# Designing a minibinder against 1,4-dihydroxy-6-naphthoate synthase

Exposed carboxylates are awkward to bind, because they are already well solvated and a partner must repay them for any water it displaces. This site on bacterial 1,4-dihydroxy-6-naphthoate synthase posed that problem across its strands and loops, where acidic side chains lay among lysines and exposed hydrophobic groups.

Target sequence: MEDLYCKVFINTIQSIEELTEKISVCLHLEHDKFFSIEGDYFSVDVIKNKEFDEEKSKEFPDGFLYFPYFLDIDTSDYNKSSDYKKEIKKLLVFLWEEGYQVVASCDFENELPYKGGYNQRINY

Starting binder, 86 residues: STLEEDLAFLQQFPPGRSLFRRLANFEGEPAIALEYMQAKGERFRAAVRAAGEEAPEMIERMERLLRERVGFSGEQLAEARRIVLQ

Here is the predicted structure of the unmutated complex.
């Protein structure tokens, strides 16, 4: 069975409240006080990265692991995997268009725009 | 079993996978983690239903994770159990 868990690292100085609101707007979904956004078949949790380190975040190629935030994205319905991946693609494109530095880490990176953003021009 | 093994077992059931992962990495007071469980109660119950005959094992491993990693008291464990079995 394919693992559909997706971790999306985001480099921004915005507060978790501001970032979560932006993502809620993109997804047309509300969030709760835990910065959790729940759709019909997936969830997005906005999480402060305990490993955040401003200087390490600038290192090549794995600096993204030290970004201030990551999203935990998962599905509750494996029959919706195609729609789920489409939502992730849309979210990534939205965030890049808004100017965020964003890298997605998951088993299906090669299906994502710019392969999820790892070492890609879109983030530099 | 180790907490790593407990978490791996808990993550086998997609409805609850992200929930147990978040609990395993939870920061803050145990009471706030319990509020999180209350807020996500339907998803925890869906995870228990998905476990089927393995539900007793899932609950045992969940309680160990909550006690040892999150720091739940006996009363908080009892409430967590009520939430997921409701």
């Amino acid at each position: 069975m394919e693992d559909l868990y997706c971790k999306v690292f985001i480099n921004t100085i915005q507060s978790i409240e501001e970032l979560t609101e932006k993502i809620s707007v993109c997804l047309h979904l509300e969030h709760d006080k835990f910065f959790s956004i729940e759709g019909d078949y997936f969830s997005v949790d906005v999480i402060k990265n305990k490993e955040f380190d401003e200087e390490k975040s600038k290192e090549f190629p794995d600096g993204f692991l030290y970004f201030p935030y990551f999203l935990d994205i998962d599905t509750s319905d494996y029959n919706k995997s195609s729609d789920y991946k489409k939502e992730i693609k849309k979210l990534l494109v939205f965030l890049w268009e808004e100017g965020y530095q964003v890298v997605a880490s998951c088993d299906f990176e090669n299906e994502l725009p710019y392969k999820g953003g790892y070492n890609q021009r879109i983030n530099y | 079993s180790t907490l790593e093994e407990d978490l791996a077992f808990l993550q086998q059931f997609p409805p609850g996978r992200s929930l147990f992962r978040r609990l395993a990495n939870f920061e803050g007071e145990p009471a706030i983690a319990l509020e999180y469980m209350q807020a996500k109660g339907e998803r925890f119950r869906a995870a228990v239903r998905a476990a089927g005959e393995e539900a007793p094992e899932m609950i045992e491993r969940m309680e160990r994770l909550l006690r040892e990693r999150v720091g739940f008291s006996g009363e908080q464990l009892a409430e967590a159990r009520r939430i997921v079995l409701q």

The binder met the site mainly through helices 2 and 3. Each trial changed the template, meaning the best design so far, and was compared with it. All structures and binding effects were computed rather than measured, so they may be mistaken. Residues belong to the binder unless identified as the target's.

## Trial 1: R17P/K40D

Predicted affinity was lower with R17P/K40D. In helix 2, R17 had formed salt bridges with target D3 and D74, while K40 in helix 3 had paired with target D32 and E38. The variant could not be placed reliably. Proline may have disturbed the helix and aspartate may have repelled the acids, but their effects were not separated.

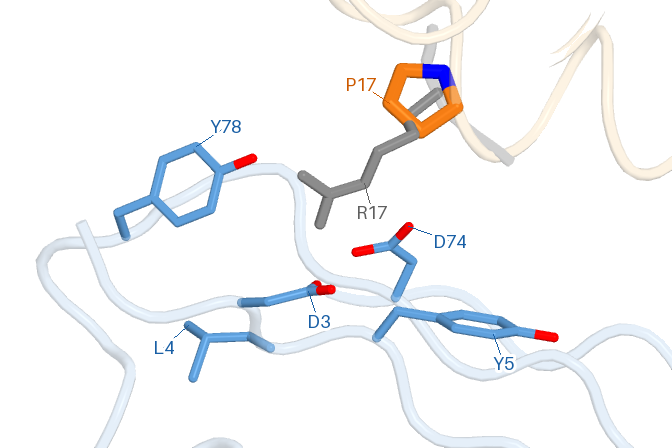
R17P near target D3, D74 and Y78, with the old side chain gray, the new one orange and target residues blue. Dashes in these pictures mark polar contacts in a single prediction; the text follows the consensus of the predictions, so the two can differ.

## Trial 2: P14H/R43Y

P14H/R43Y was computed to be strongly unfavorable. Loop residue P14 had rested against target Y78, and R43 in helix 3 had engaged target E38 and S43. With no dependable model of the new complex, losing either the loop packing or the charge pair with target E38 was a plausible cause.

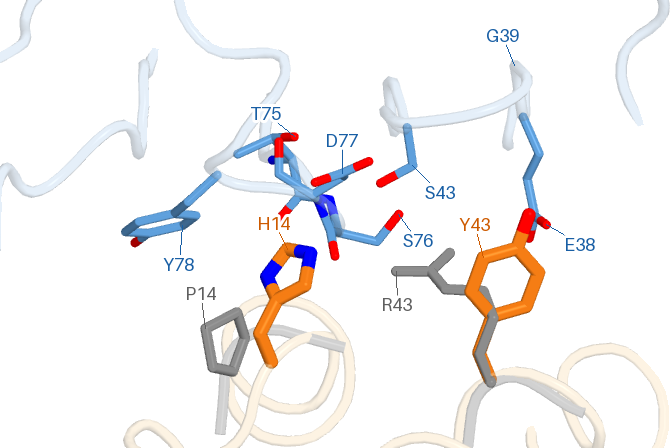
P14H/R43Y overlaid on the template's pose, near target E38, S43 and Y78.

## Trial 3: R22K/E35T

R22K/E35T lowered predicted affinity. In helix 2, lysine kept arginine's hydrogen bond to the target F34 backbone and added one to that of target V46, but lost the salt bridge to target D45. In helix 3, threonine gave up the salt bridge to target K33. Either loss could have mattered.

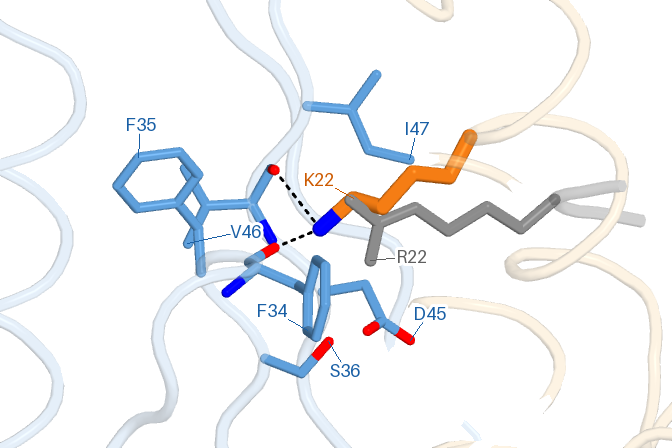
R22K beside target F34, D45 and V46.

## Trial 4: R22N/E27D

Predicted affinity was essentially unchanged by R22N/E27D, and the template stayed. N22 only grazed target D45 and I47, and the shorter loop residue D27 no longer reached target K50. New contacts from S18 to target D45 and D72 may have compensated.

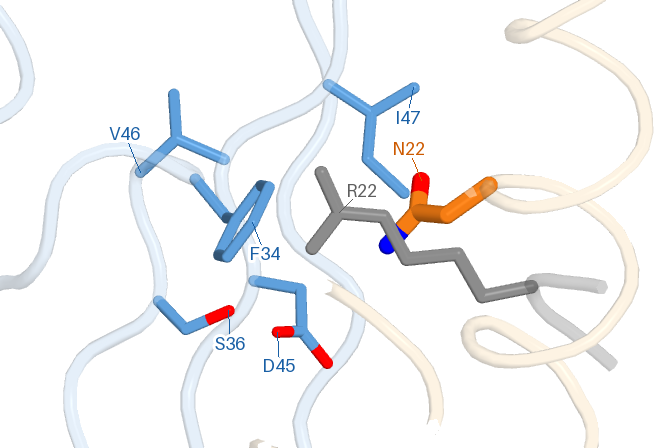
R22N with target F34, D45 and I47.

## Trial 5: R17L/E35L

R17L/E35L was computed to be unfavorable. L17 lost the salt bridges to target D3 and D74 and a hydrogen bond to target Y78, while L35 could not pair with target K33. Neither leucine made much contact, so there was probably too little burial to repay the polar losses.

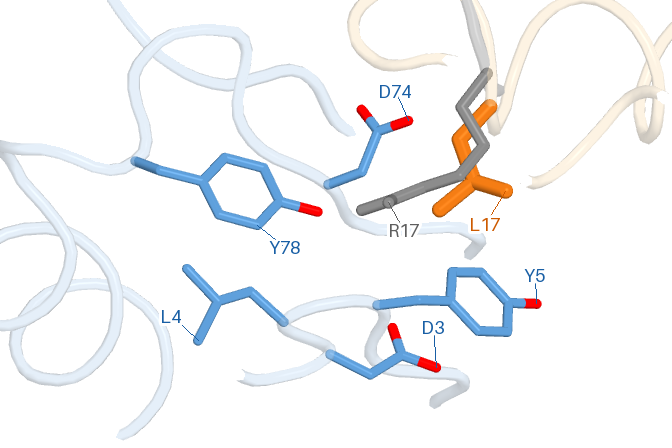
R17L near target D3, D74 and Y78.

## Trial 6: Q11R/K40R

Predicted affinity was much higher with Q11R/K40R, which became the template. Position 11 in helix 1 made no lasting target contact before or after. R40 kept the salt bridges to target D32 and E38 but lost a hydrogen bond to target S36. Elsewhere, R22 and N25 settled against target I47, and N25 hydrogen-bonded to target D72. Better seating of helix 2 or the added positive charge may have helped, though neither change could be credited alone.

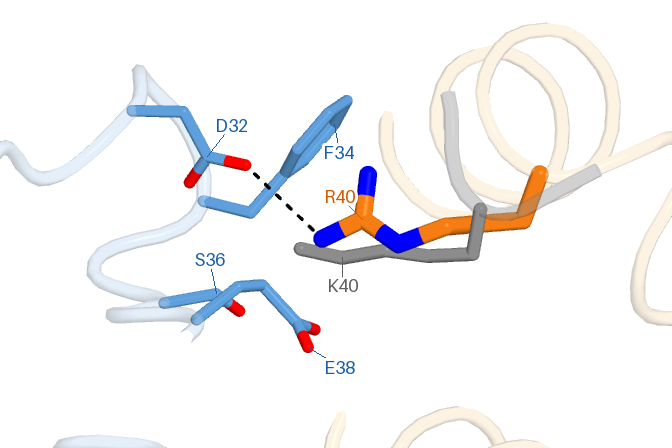
K40R among target D32, F34, S36 and E38.

## Trial 7: N25D

N25D sharply lowered predicted affinity. This helix 2 residue traded its contacts with target I47 and D72 for a salt bridge to target K50. The binder shifted, and R17 and R21 lost their salt bridges to target D74. Replacing a hydrogen-bond donor with a carboxylate beside target D72 probably drove the rearrangement.

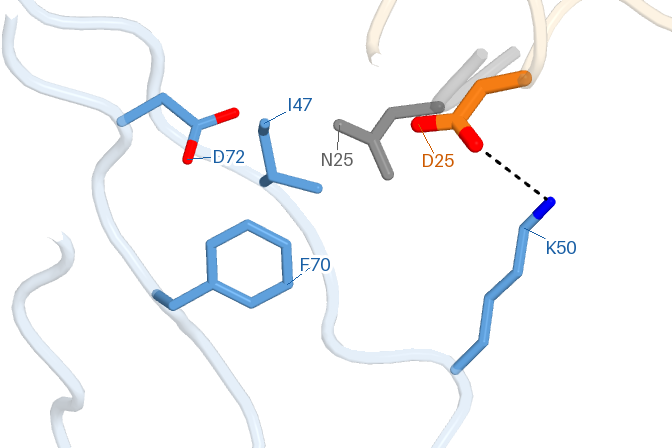
N25D with target I47, K50 and D72.

## Trial 8: P15D

P15D was computed to be favorable and was carried forward. The loop proline had made no stable contact, and aspartate only brushed target S76. Nearby, R17 exchanged its salt bridge to target D3 for a hydrogen bond to the target T75 backbone. The benefit may have been indirect, through the loop's shape or the start of helix 2.

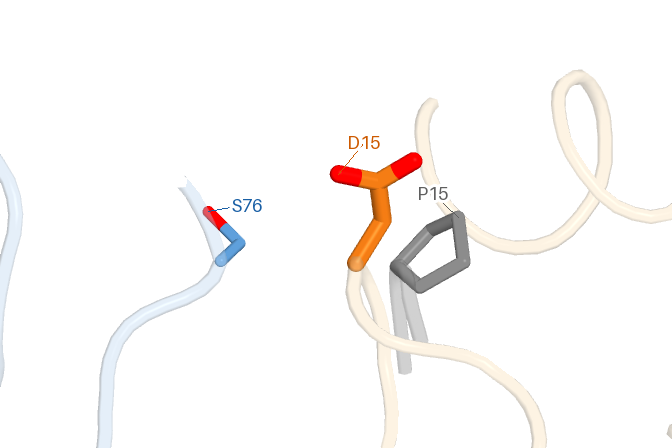
P15D next to target S76.

## Trial 9: E35K

With E35K, predicted affinity was much lower. Lysine still lay against target F34, but the salt bridge to target K33 vanished and like charges now faced each other. No other contact changed, which suggested that local charge matching mattered even on a largely acidic site.

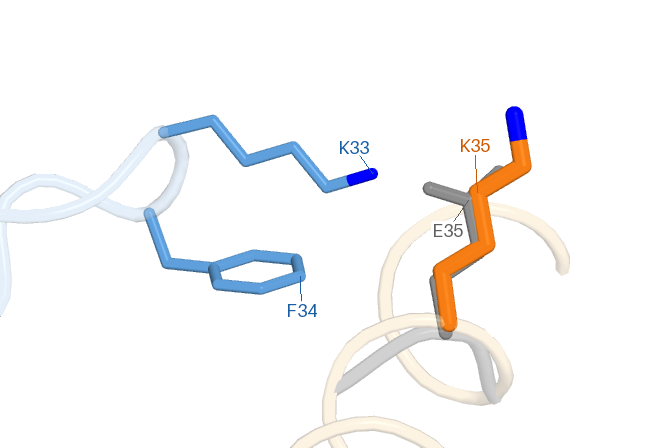
E35K beside target K33 and F34.

## Trial 10: R22H/N25Y

The computed effect of R22H/N25Y was unfavorable. H22 hydrogen-bonded to target D45 but lost the bond to the target F34 backbone. Y25 spread over target I47, F70 and D72 and kept a hydrogen bond to the last. These richer contacts did not explain the decline, although losing arginine's backbone bond may have contributed.

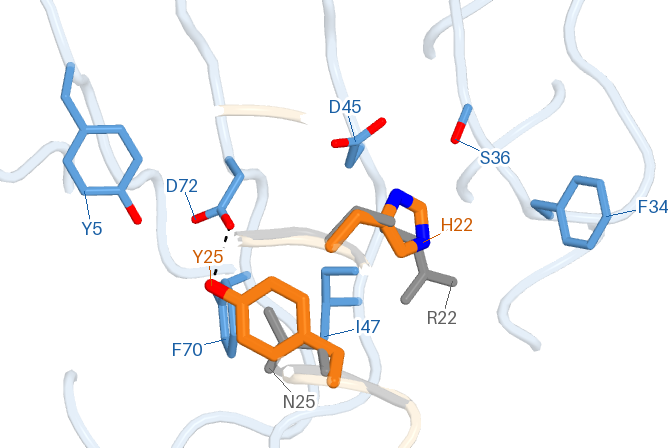
R22H/N25Y near target F34, D45, I47, F70 and D72.

## Trial 11: R22P

R22P gave a much lower predicted affinity. Arginine had reached the target F34 backbone across target D45 and I47, whereas the variant had no trustworthy binding geometry. Proline lacks both that reach and a backbone NH, so it probably disrupted helix 2 as well as the contacts.

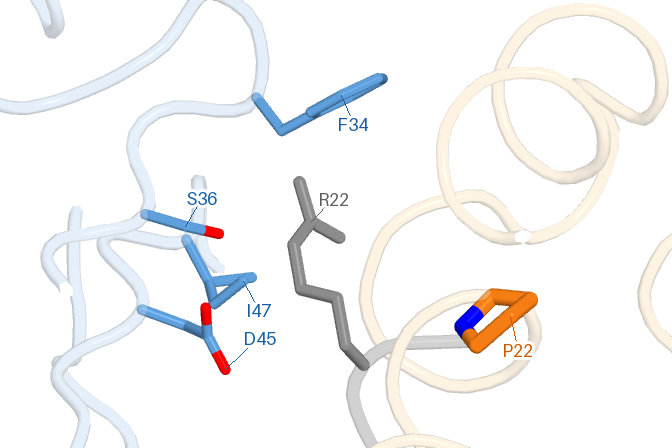
R22P overlaid on the template's pose, with target F34, D45 and I47.

## Trial 12: R22M

R22M was computed to be unfavorable. Methionine lay against target F34, D45 and I47 but could not donate arginine's hydrogen bond, and R17 also lost its bond to target T75. A long nonpolar chain apparently did only part of arginine's job.

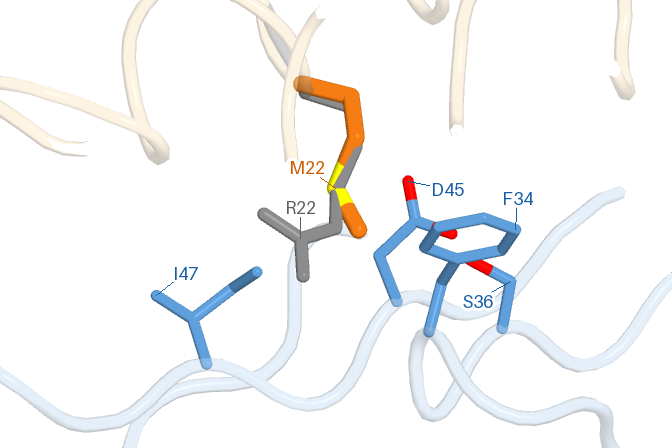
R22M among target F34, D45 and I47.

## Trial 13: R21H/I32F

Predicted affinity fell steeply with R21H/I32F. In helix 2, R21 had covered target Y5 and D72 and paired with target D74, whereas histidine made no persistent contact. In helix 3, F32 kept the contact with target F34 and added target K33. Losing arginine seemed the likelier cause, but it was not tested alone.

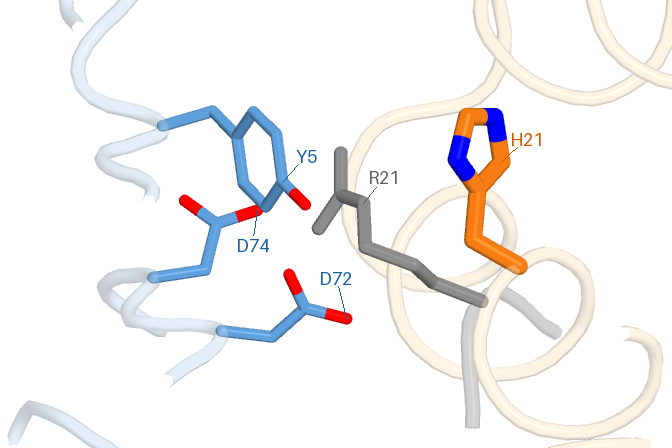
R21H near target Y5, D72 and D74.

## Trial 14: N25L

N25L led to lower predicted affinity. Leucine still touched target I47 but could not hydrogen-bond to target D72, and R22 lost its bond to the target F34 backbone. Extra hydrophobicity without a new packing partner apparently did not cover those losses.

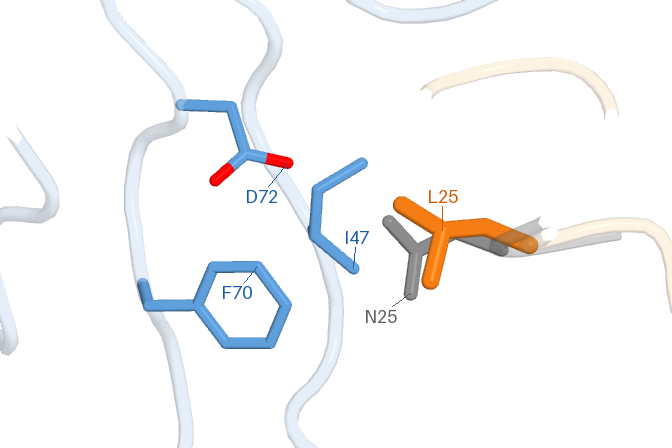
N25L with target I47, F70 and D72.

## Trial 15: R21Y/A39L

R21Y/A39L was computed to be highly unfavorable, and no reliable complex emerged. Tyrosine could not reproduce the salt bridge from R21 to target D74, and leucine may have crowded target F34 where A39 in helix 3 had fitted. Either change could have been responsible.

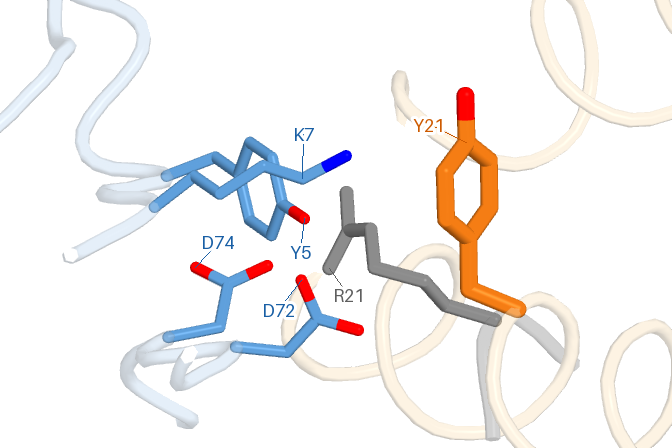
R21Y beside target Y5, K7, D72 and D74.

## Trial 16: A39T

A39T was computed to be roughly neutral and was not kept. Threonine sat against target F34 as alanine had, suggesting room for a slightly larger side chain but no reward for it.

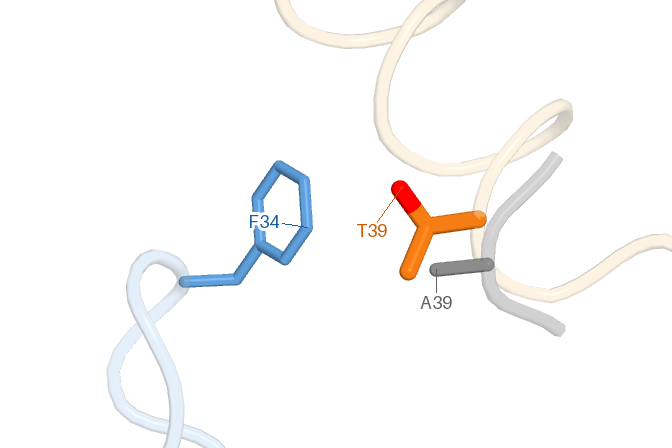
A39T next to target F34.

## Trial 17: N25H/R40Y

Predicted affinity was higher with N25H/R40Y, and both changes entered the template. H25 lost the hydrogen bond to target D72 but contacted target F70 as well as I47. Y40 replaced arginine's salt bridges with a hydrogen bond to target D32 and packing against target F34 and E38. Rings with polar groups may have suited these mixed patches, though the share of each change was unknown.

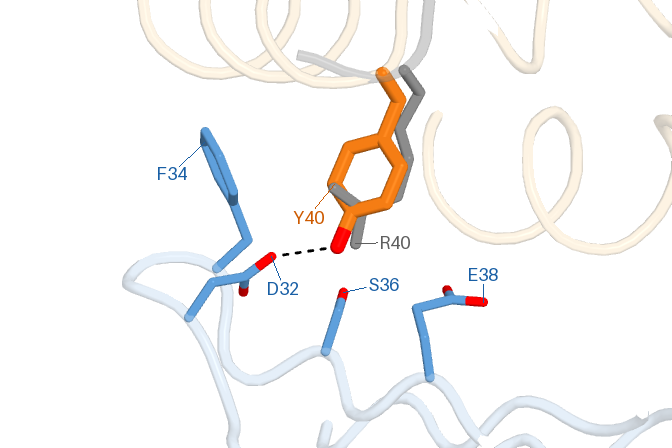
R40Y among target D32, F34 and E38.

## Trial 18: Y40F

Y40F made predicted affinity much lower. Phenylalanine preserved the packing against target F34 and E38 but lost the hydrogen bond to target D32. Since only the hydroxyl was removed, that bond appeared important, perhaps because a bare ring shielded nearby acids from water without offering them a partner.

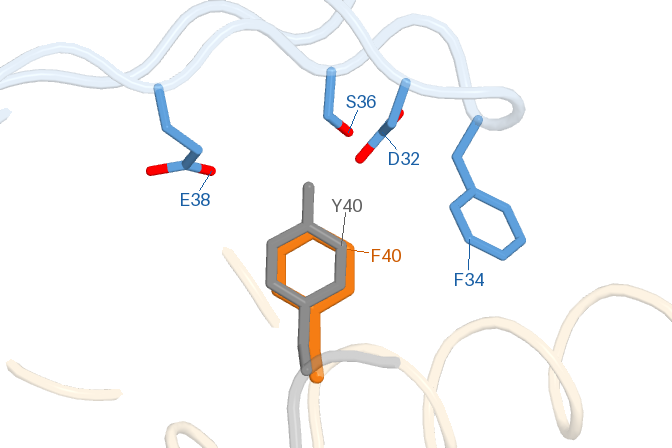
Y40F with target D32, F34 and E38.

## The resulting design: Q11R/P15D/N25H/K40Y

The best design came from trial 17, with a predicted affinity much higher than the start's and a confidently modelled interface.

Final sequence: STLEEDLAFLRQFPDGRSLFRRLAHFEGEPAIALEYMQAYGERFRAAVRAAGEEAPEMIERMERLLRERVGFSGEQLAEARRIVLQ

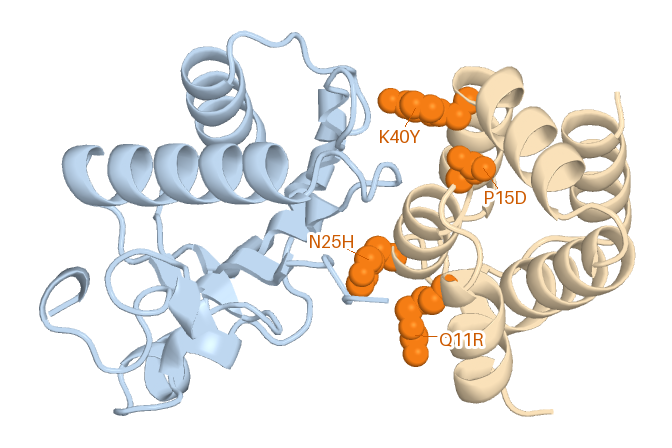
The final complex, with the target pale blue, the binder pale orange and side chains that differ from the start as orange spheres.

## What this target wanted

On helix 2, the predictions favored arginines at 17 and 21, both paired with target D74, although these were only ever replaced alongside other changes. Position 22 suited arginine, which combined packing with a hydrogen bond to the target F34 backbone, though asparagine was tolerated in one pair. Position 25 did best with asparagine or histidine against target I47.

On helix 3, they favored I32, Y36 and a small residue at 39 around target F34, flanked by an acid at 35 for target K33 and arginine at 43 for target E38. Position 40 suited a hydrogen-bond donor for target D32, either arginine or, alongside H25, tyrosine. In the loop before helix 2, the preferred design kept P14 against target Y78 and carried aspartate at 15.

The predictions argued against proline in helix 2, an acid at 25, lysine at 35, and purely nonpolar replacements at 22, 25 or 40. In these models, packing generally paid best when the side chain also kept a polar group suited to its neighbors on the target.